# Substitutions in a minibinder against a Corynebacterium HAD family hydrolase

Target, a HAD family hydrolase from Corynebacterium: MRGLVVDYCGVLDGAEEDRRRWRKLLSAARAEGIATAILSNDPGGAGAAPIRTWLEGGYVDAVVLSGEVGAEKPSEEIFRITADRLDLPQQDLVLVDDNILNIRGAVDAGLIGIYYQQFDRAVVEITGVFGLEGEF

Starting minibinder: EEEEEEEEEEAFKRYLKLVFSDDEDDDEEGEEEIEDNIEHFLKRFKQRPPETRKAYMKAVLKILKIQ

Computed backbone of the complex, before any changes:
């Protein structure tokens, strides 16, 4: 697995402690050569500024917003667009998302889907799938 | 061997039951939805290449150990 794709709403926009841990985890993934992206069903524009802060901060390689690309989760098209943006095949991607319909769409498109409910389980799942070491 | 694949599949199914039970709505309608999700994810897991399944199983086994 070579790409880690993370939802924003319900995943990265939570408590400050979890956001700190996400920044550490994403930074570690990037340091190991794992491509990273935020994939959000979001109109884009000025309202997406909080999401773009993650790109500007160097925590992800890309931000894909449904309103900017004309496709949305759970359609396969946005997973293909995201894979192309990361220069990876769809089957090398993992989606972390708190919406079961998005996760179902991802697995139908050949991704690994991690259903997000809390950071403490997700970090075990992510580090296990990618072979990441360290404390997050 | 064939028994190793059955053990892998059983472990993955237990993981899915754990993951989807945390959302529980234990009425009959909610239980059917959980079963449908389990069957769907298991089907897609079985279609993955062996190296992908091995990577996924590292996470799965860690989660099952914590329970």
């Amino acid at each position: 697995m070579r790409g880690l794709v993370v939802d924003y709403c319900g995943v990265l926009d939570g408590a400050e402690e979890d956001r700190r841990r996400w920044r550490k985890l994403l930074s570690a993934a990037r340091a190991e050569g794992i491509a990273t992206a935020i994939l959000s069903n979001d109109p884009g524009g000025a309202g997406a500024a909080p999401i773009r802060t993650w790109l500007e901060g160097g925590y992800v390689d890309a931000v894909v917003l449904s309103g900017e690309v004309g496709a949305e989760k759970p359609s396969e098209e946005i997973f293909r667009i995201t894979a192309d943006r990361l220069d990876l095949p769809q089957q090398d991607l993992v989606l972390v998302d708190d919406n079961i319909l998005n996760i179902r769409g991802a697995v139908d498109a050949g991704l690994i889907g991690i259903y997000y409910q809390q950071f403490d389980r997700a970090v075990v799942e992510i580090t296990g799938v990618f072979g990441l070491e360290g404390e997050f | 061997e064939e028994e190793e694949e059955e053990e892998e599949e059983e472990a993955f199914k237990r993981y899915l039951k754990l993951v989807f039970s945390d959302d529980e709505d234990d009425d009959e309608e909610g239980e059917e939805e959980i079963e449908d999700n389990i069957e769907h994810f298991l089907k897609r897991f079985k279609q993955r290449p062996p190296e992908t399944r091995k990577a996924y199983m590292k996470a799965v086994l860690k989660i099952l150990k914590i329970q």

Every structure and every effect on binding described here comes from computation, not experiment.

1. The starting design is the first reference, the running best against which a step is judged. Its N37, in helix 2, packs against target I100 and hydrogen-bonds to target R104. Is predicted binding increased, decreased or unchanged by N37E? Greatly decreased. E37 forms a salt bridge with R104, but the I100 contact disappears, as does binder D36's own bridge to R104. The two neighbouring acids may be competing for one arginine.

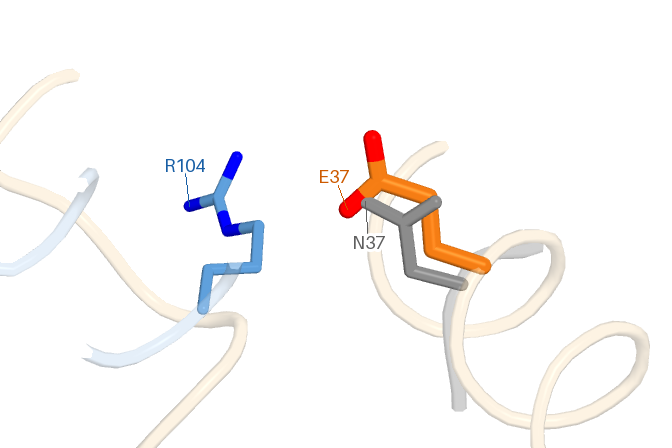
N37E beside target R104, with the two binders overlaid, the old side chain in grey, the new in orange and target residues in blue. Each close-up shows one of several predicted models, with close polar atoms joined by dashes; a bond that most other predictions lack is treated as absent in the text.

2. Binder loop residue D23 hydrogen-bonds to target Y115 and Q117 and rests against Y115. Binder Y56, in helix 3, packs against target I112 and hydrogen-bonds to the G113 backbone. Do D23L and Y56M together favour or disfavour predicted binding? They strongly disfavour it. The binder shifts, with L23 meeting target I100 and Y115, and M56 meeting G110 and I112. Binder Y15 leaves target E125 for the G113 backbone. Neither new side chain can replace the original hydrogen bonds, but their individual effects cannot be separated.

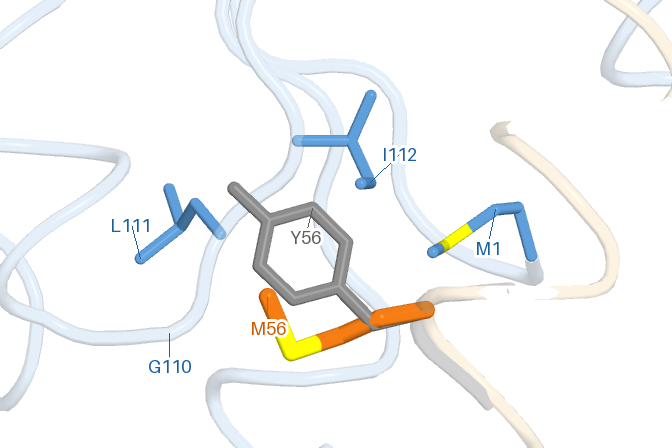
Y56M among target M1, G110, L111 and I112, with the two binders overlaid.

3. Binder Y15, in helix 1, both packs against and hydrogen-bonds to target E125. What net effect on binding is expected from Y15I? A large net loss. No reliable bound arrangement emerges. Isoleucine is shorter and has no hydroxyl, so the tyrosine's reach and hydrogen bond probably help anchor this helix.

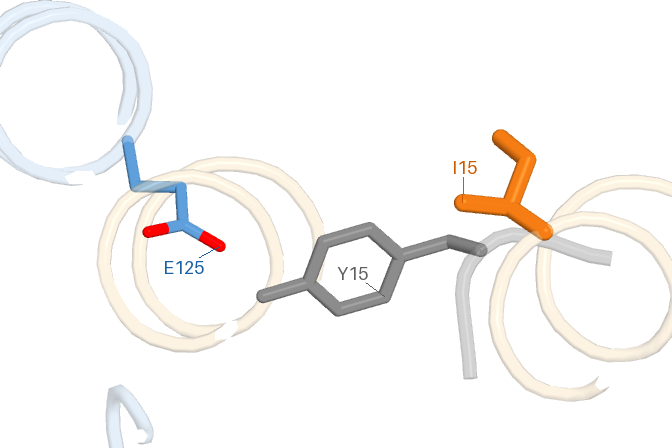
Y15I near target E125, with the variant overlaid on the reference pose.

4. Binder D22, in helix 1, forms a salt bridge with target R121. True or false: D22E strengthens predicted binding. False; it is essentially unchanged. E22 keeps the bridge and also touches target Q117. The flexible arginine can apparently accommodate an acid of either length. The reference keeps D22.

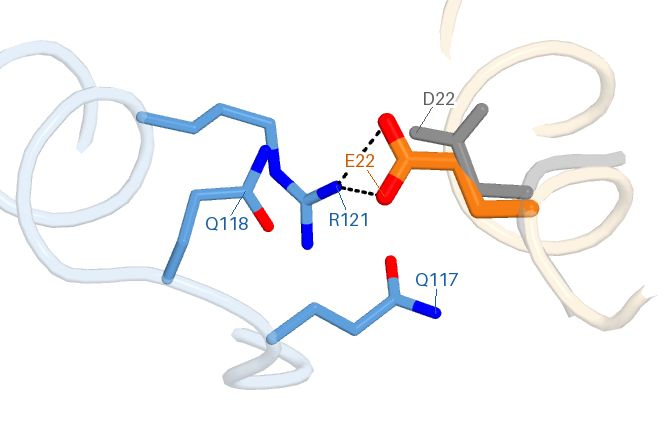
D22E with target Q117, Q118 and R121.

5. Binder D23 makes hydrogen bonds to target Y115 and Q117. Classify the computed effect of D23V on binding as increased, decreased or unchanged. Unchanged. V23 only grazes Q117, and the bridge from binder D22 to target R121 also goes. These polar contacts seem dispensable, perhaps because water can replace them. This casts some suspicion on Y56M in step 2, although leucine at 23 need not behave like valine.

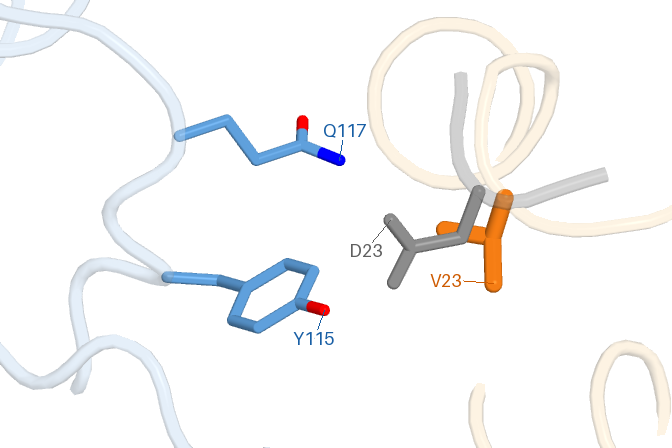
D23V beside target Y115 and Q117.

6. Binder F41, in helix 2, lies against I100, I103, R104 and V107 of a target helix. Does F41W favour modelled binding or disfavour it? It disfavours it. W41 touches the same four residues, while binder T52 loses target I112 and binder R44 gains a hydrogen bond to the target D108 backbone. The larger ring may fit this mostly hydrophobic patch less well and nudge its neighbours.

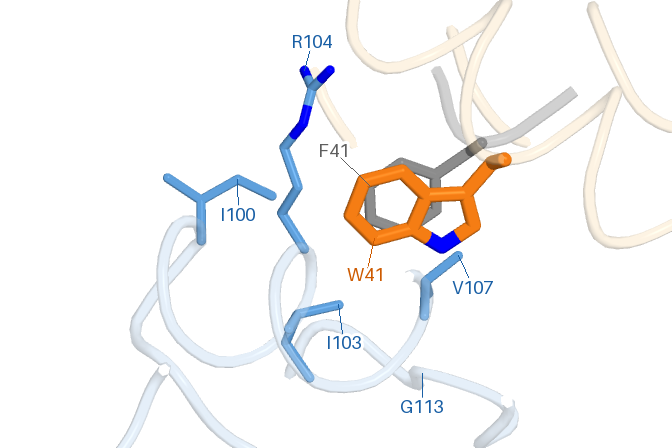
F41W among target I100, I103, R104, V107 and G113.

7. Binder A59, in helix 3, contacts target E125 and G128. What is the predicted net effect of changing it to give A59M? A net gain in binding. M59 keeps both contacts and extends to target I114 and V129. Binder A55 now touches target M1, and binder K62 hydrogen-bonds to target T127, although the D22 salt bridge is lost. The long, flexible side chain probably fills hydrophobic space that alanine leaves empty. This variant becomes the reference.

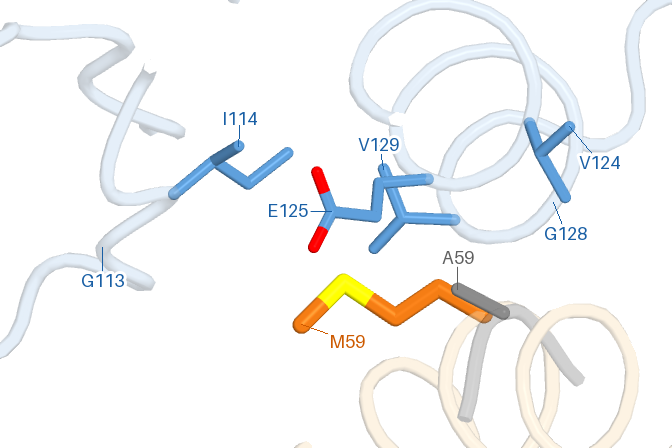
A59M with target I114, V124, E125, G128 and V129.

8. Binder H40, in helix 2, packs against target R104 and hydrogen-bonds to R104 and D108. Binder A55, in helix 3, touches target M1. True or false: H40Y with A55L strengthens predicted binding. True, it improves. Y40 lies against both R104 and D108 and hydrogen-bonds to D108, while L55 stays against M1. Binder R48 gains hydrogen bonds to the backbone of target G110 and L111. Both larger side chains plausibly cover more surface, but neither can be credited alone. Both join M59 in the reference.

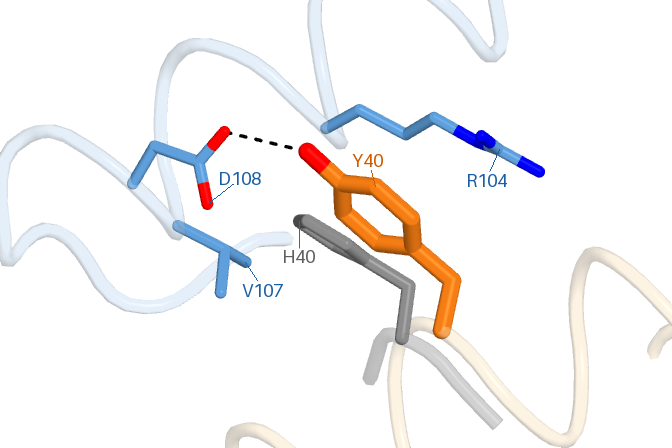
H40Y beside target R104, V107 and D108.

9. Binder I63, in helix 3, packs against target R121, V124 and E125. Does I63V leave expected binding increased, decreased or unchanged? Essentially unchanged. V63 reaches all three residues, though binder K62 loses contact with target G128. A slightly smaller branched hydrophobic side chain seems sufficient here. The reference retains I63.

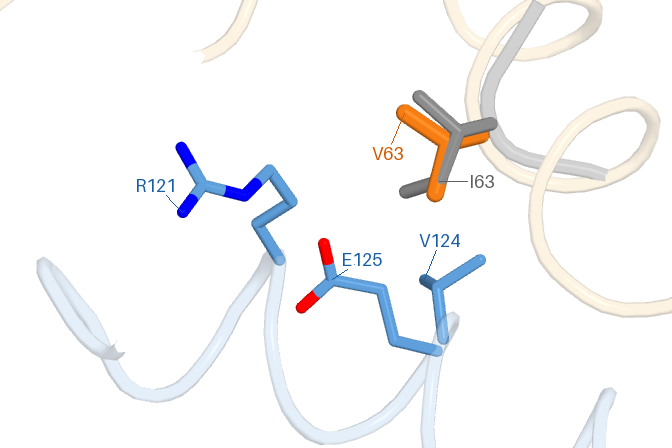
I63V against target R121, V124 and E125.

10. Binder F41 covers target I100, I103, R104 and V107, and in the current reference binder M59 contacts target I114 and E125. Is predicted binding favoured or disfavoured by F41H with M59K? Heavily disfavoured. The variant cannot be placed on the target with confidence. Both substitutions bring polar groups to largely hydrophobic sites, where shedding water is likely to be costly despite the acidic E125 near position 59. Either or both could be responsible.

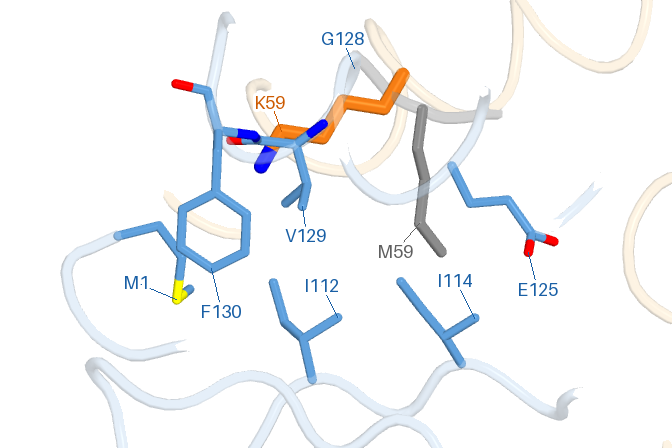
M59K overlaid on the reference pose near target I112, I114, E125 and V129.

11. Binder K58, in helix 3, only brushes target G128. What net effect does K58R have on computed binding? No appreciable net effect. R58 hydrogen-bonds to the backbone of target G128 and V129, and binder T52 regains target I112, but binder K62 loses its bond to target T127. The changes may offset one another, or the new bonds may be worth little. K58 stays in the reference.

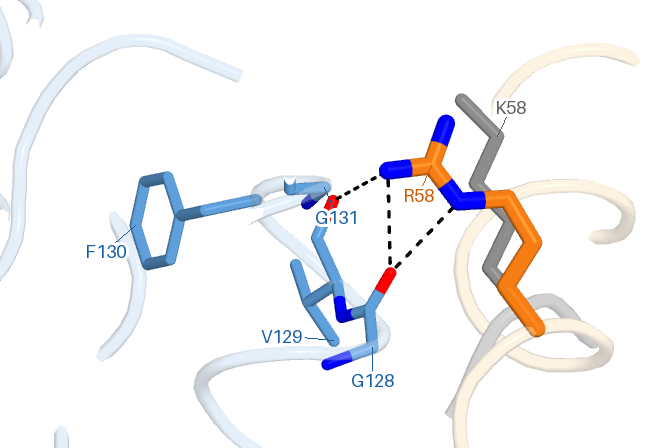
K58R beside target G128, V129, F130 and G131.

12. Binder Y40 lies against target R104 and D108, hydrogen-bonding to the latter, and binder Y56 packs against target I112. True or false: Y40E with Y56W strengthens modelled binding. False; it becomes much weaker. The model finds no dependable binding position. Glutamate could be repelled by D108, and tryptophan could crowd the strand carrying I112, but this pair alone cannot distinguish the two explanations.

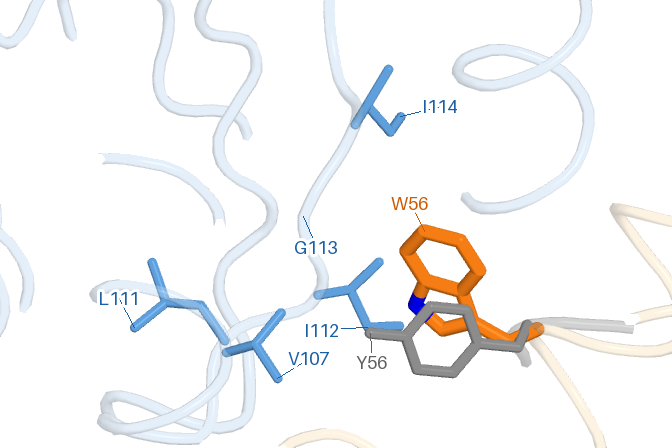
Y56W overlaid on the reference pose near target V107, L111, I112, G113 and I114.

13. Binder E2, in helix 1, has no consistent target contact, and binder K58 just grazes target G128. Classify the predicted effect on binding of E2L with K58R as increased, decreased or unchanged. Unchanged. L2 also stays clear of the target, while R58 repeats its backbone bonds to G128 and V129. Extra hydrophobicity presumably offers little where there is nothing to pack against.

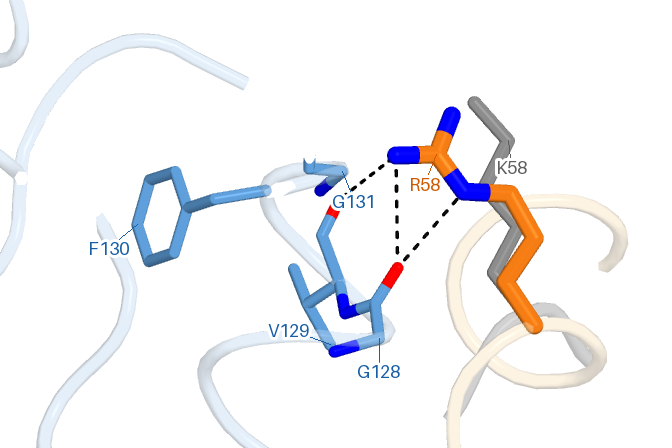
K58R from the E2L and K58R variant, with target G128, V129, F130 and G131.

14. Binder Y40 spans target R104 and D108 and hydrogen-bonds to D108. Does Y40E alone favour or disfavour predicted binding? It strongly disfavours it. No convincing complex emerges. Although glutamate might pair with R104, it removes the ring and puts negative charge near D108, an acid to which both histidine and tyrosine can donate a hydrogen bond. This substitution is enough to account for step 12, leaving the effect of Y56W unknown.

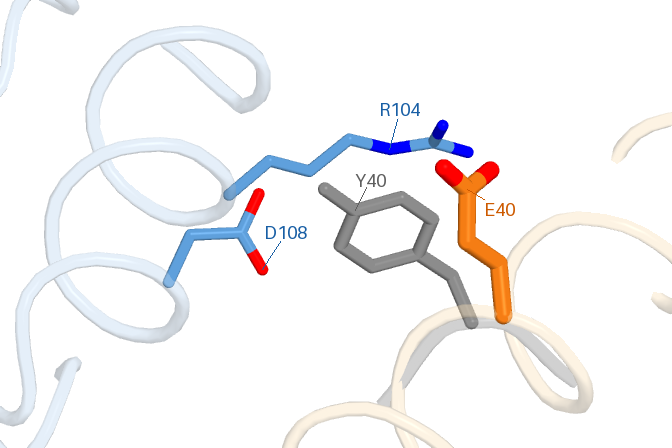
Y40E overlaid on the reference pose beside target R104 and D108.

15. Binder R14, in helix 1, makes no lasting contact with the target, and binder K58 lightly touches target G128. What net change in binding is expected from R14E with K58R? Essentially none. E14 stays out of the interface, and R58 again bonds to the backbone of G128 and V129. The charge reversal is probably tolerated because position 14 does not engage the target.

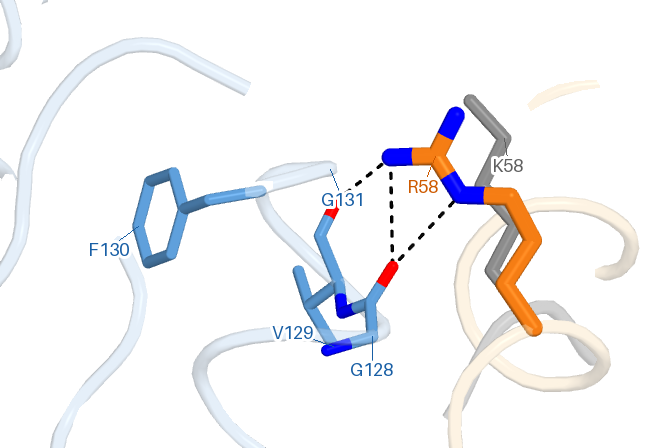
K58R from the R14E and K58R variant, with target G128, V129, F130 and G131.

16. Binder F41 sits on target I100, I103, R104 and V107, while binder M59 reaches target I114 and E125. True or false: F41Y with M59V strengthens predicted binding. False; it gets far weaker. The binder moves, leaving Y41 on R104 and D108, and V59 on M1, I112 and V129. Binder Y15 loses target E125, and binder V19 loses target Y115. The added hydroxyl may suit the hydrophobic patch poorly, and valine lacks methionine's reach, but the two effects cannot be told apart.

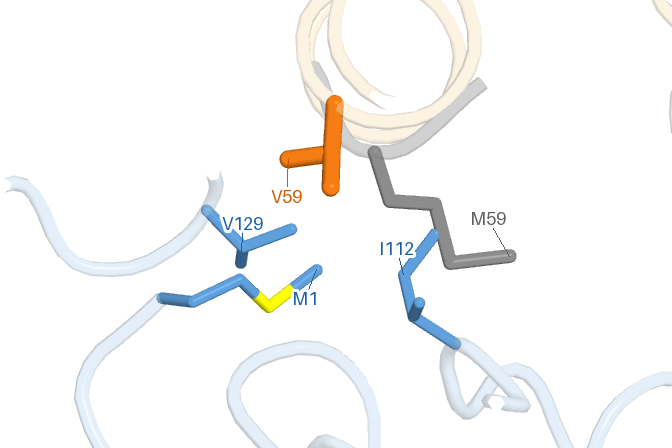
M59V with target M1, I112 and V129, with the two binders overlaid.

The best design overall is the reference from step 8. It carries H40Y, A55L and A59M, has a confidently modelled interface, and is predicted to bind better than the starting design.

Final minibinder: EEEEEEEEEEAFKRYLKLVFSDDEDDDEEGEEEIEDNIEYFLKRFKQRPPETRKLYMKMVLKILKIQ

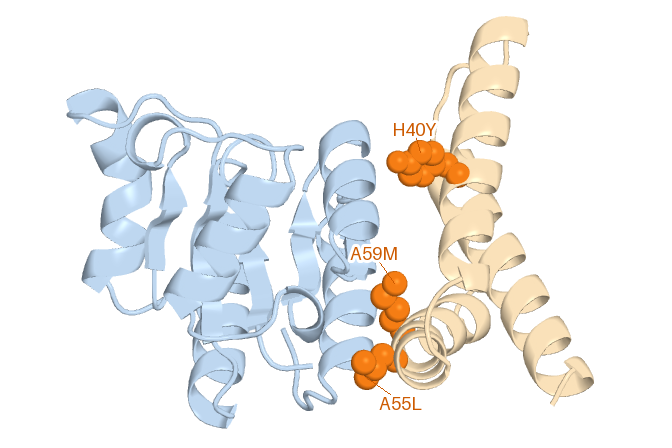
The final complex, with the target in pale blue, the binder in pale orange and the side chains that differ from the start as orange spheres.

Against this target, the predictions favour hydrophobic side chains of well-matched size, bordered by hydrogen-bonding groups. In binder helix 1, they favour tyrosine at 15 against target E125, with V19 and F20 covering target Y115. In helix 2, they favour phenylalanine at 41 over target I100, I103 and V107, asparagine at 37 for R104, and a hydrogen-bonding ring at 40 for D108. In helix 3, they favour methionine at 59 reaching target I114, with isoleucine or valine at 63. The best design also places L55 on target M1 and Y56 on I112, though neither position is tested alone.

The predictions argue against glutamate at binder positions 37 and 40, isoleucine at 15 and tryptophan at 41. More tentatively, since the evidence comes from paired substitutions, they discourage polar rings at 41, lysine or valine at 59, and replacing Y56. The changes tried at 2, 14, 22 and 58, and valine at 23, make little difference, so an extra salt bridge or hydrogen bond does not by itself promise stronger predicted binding.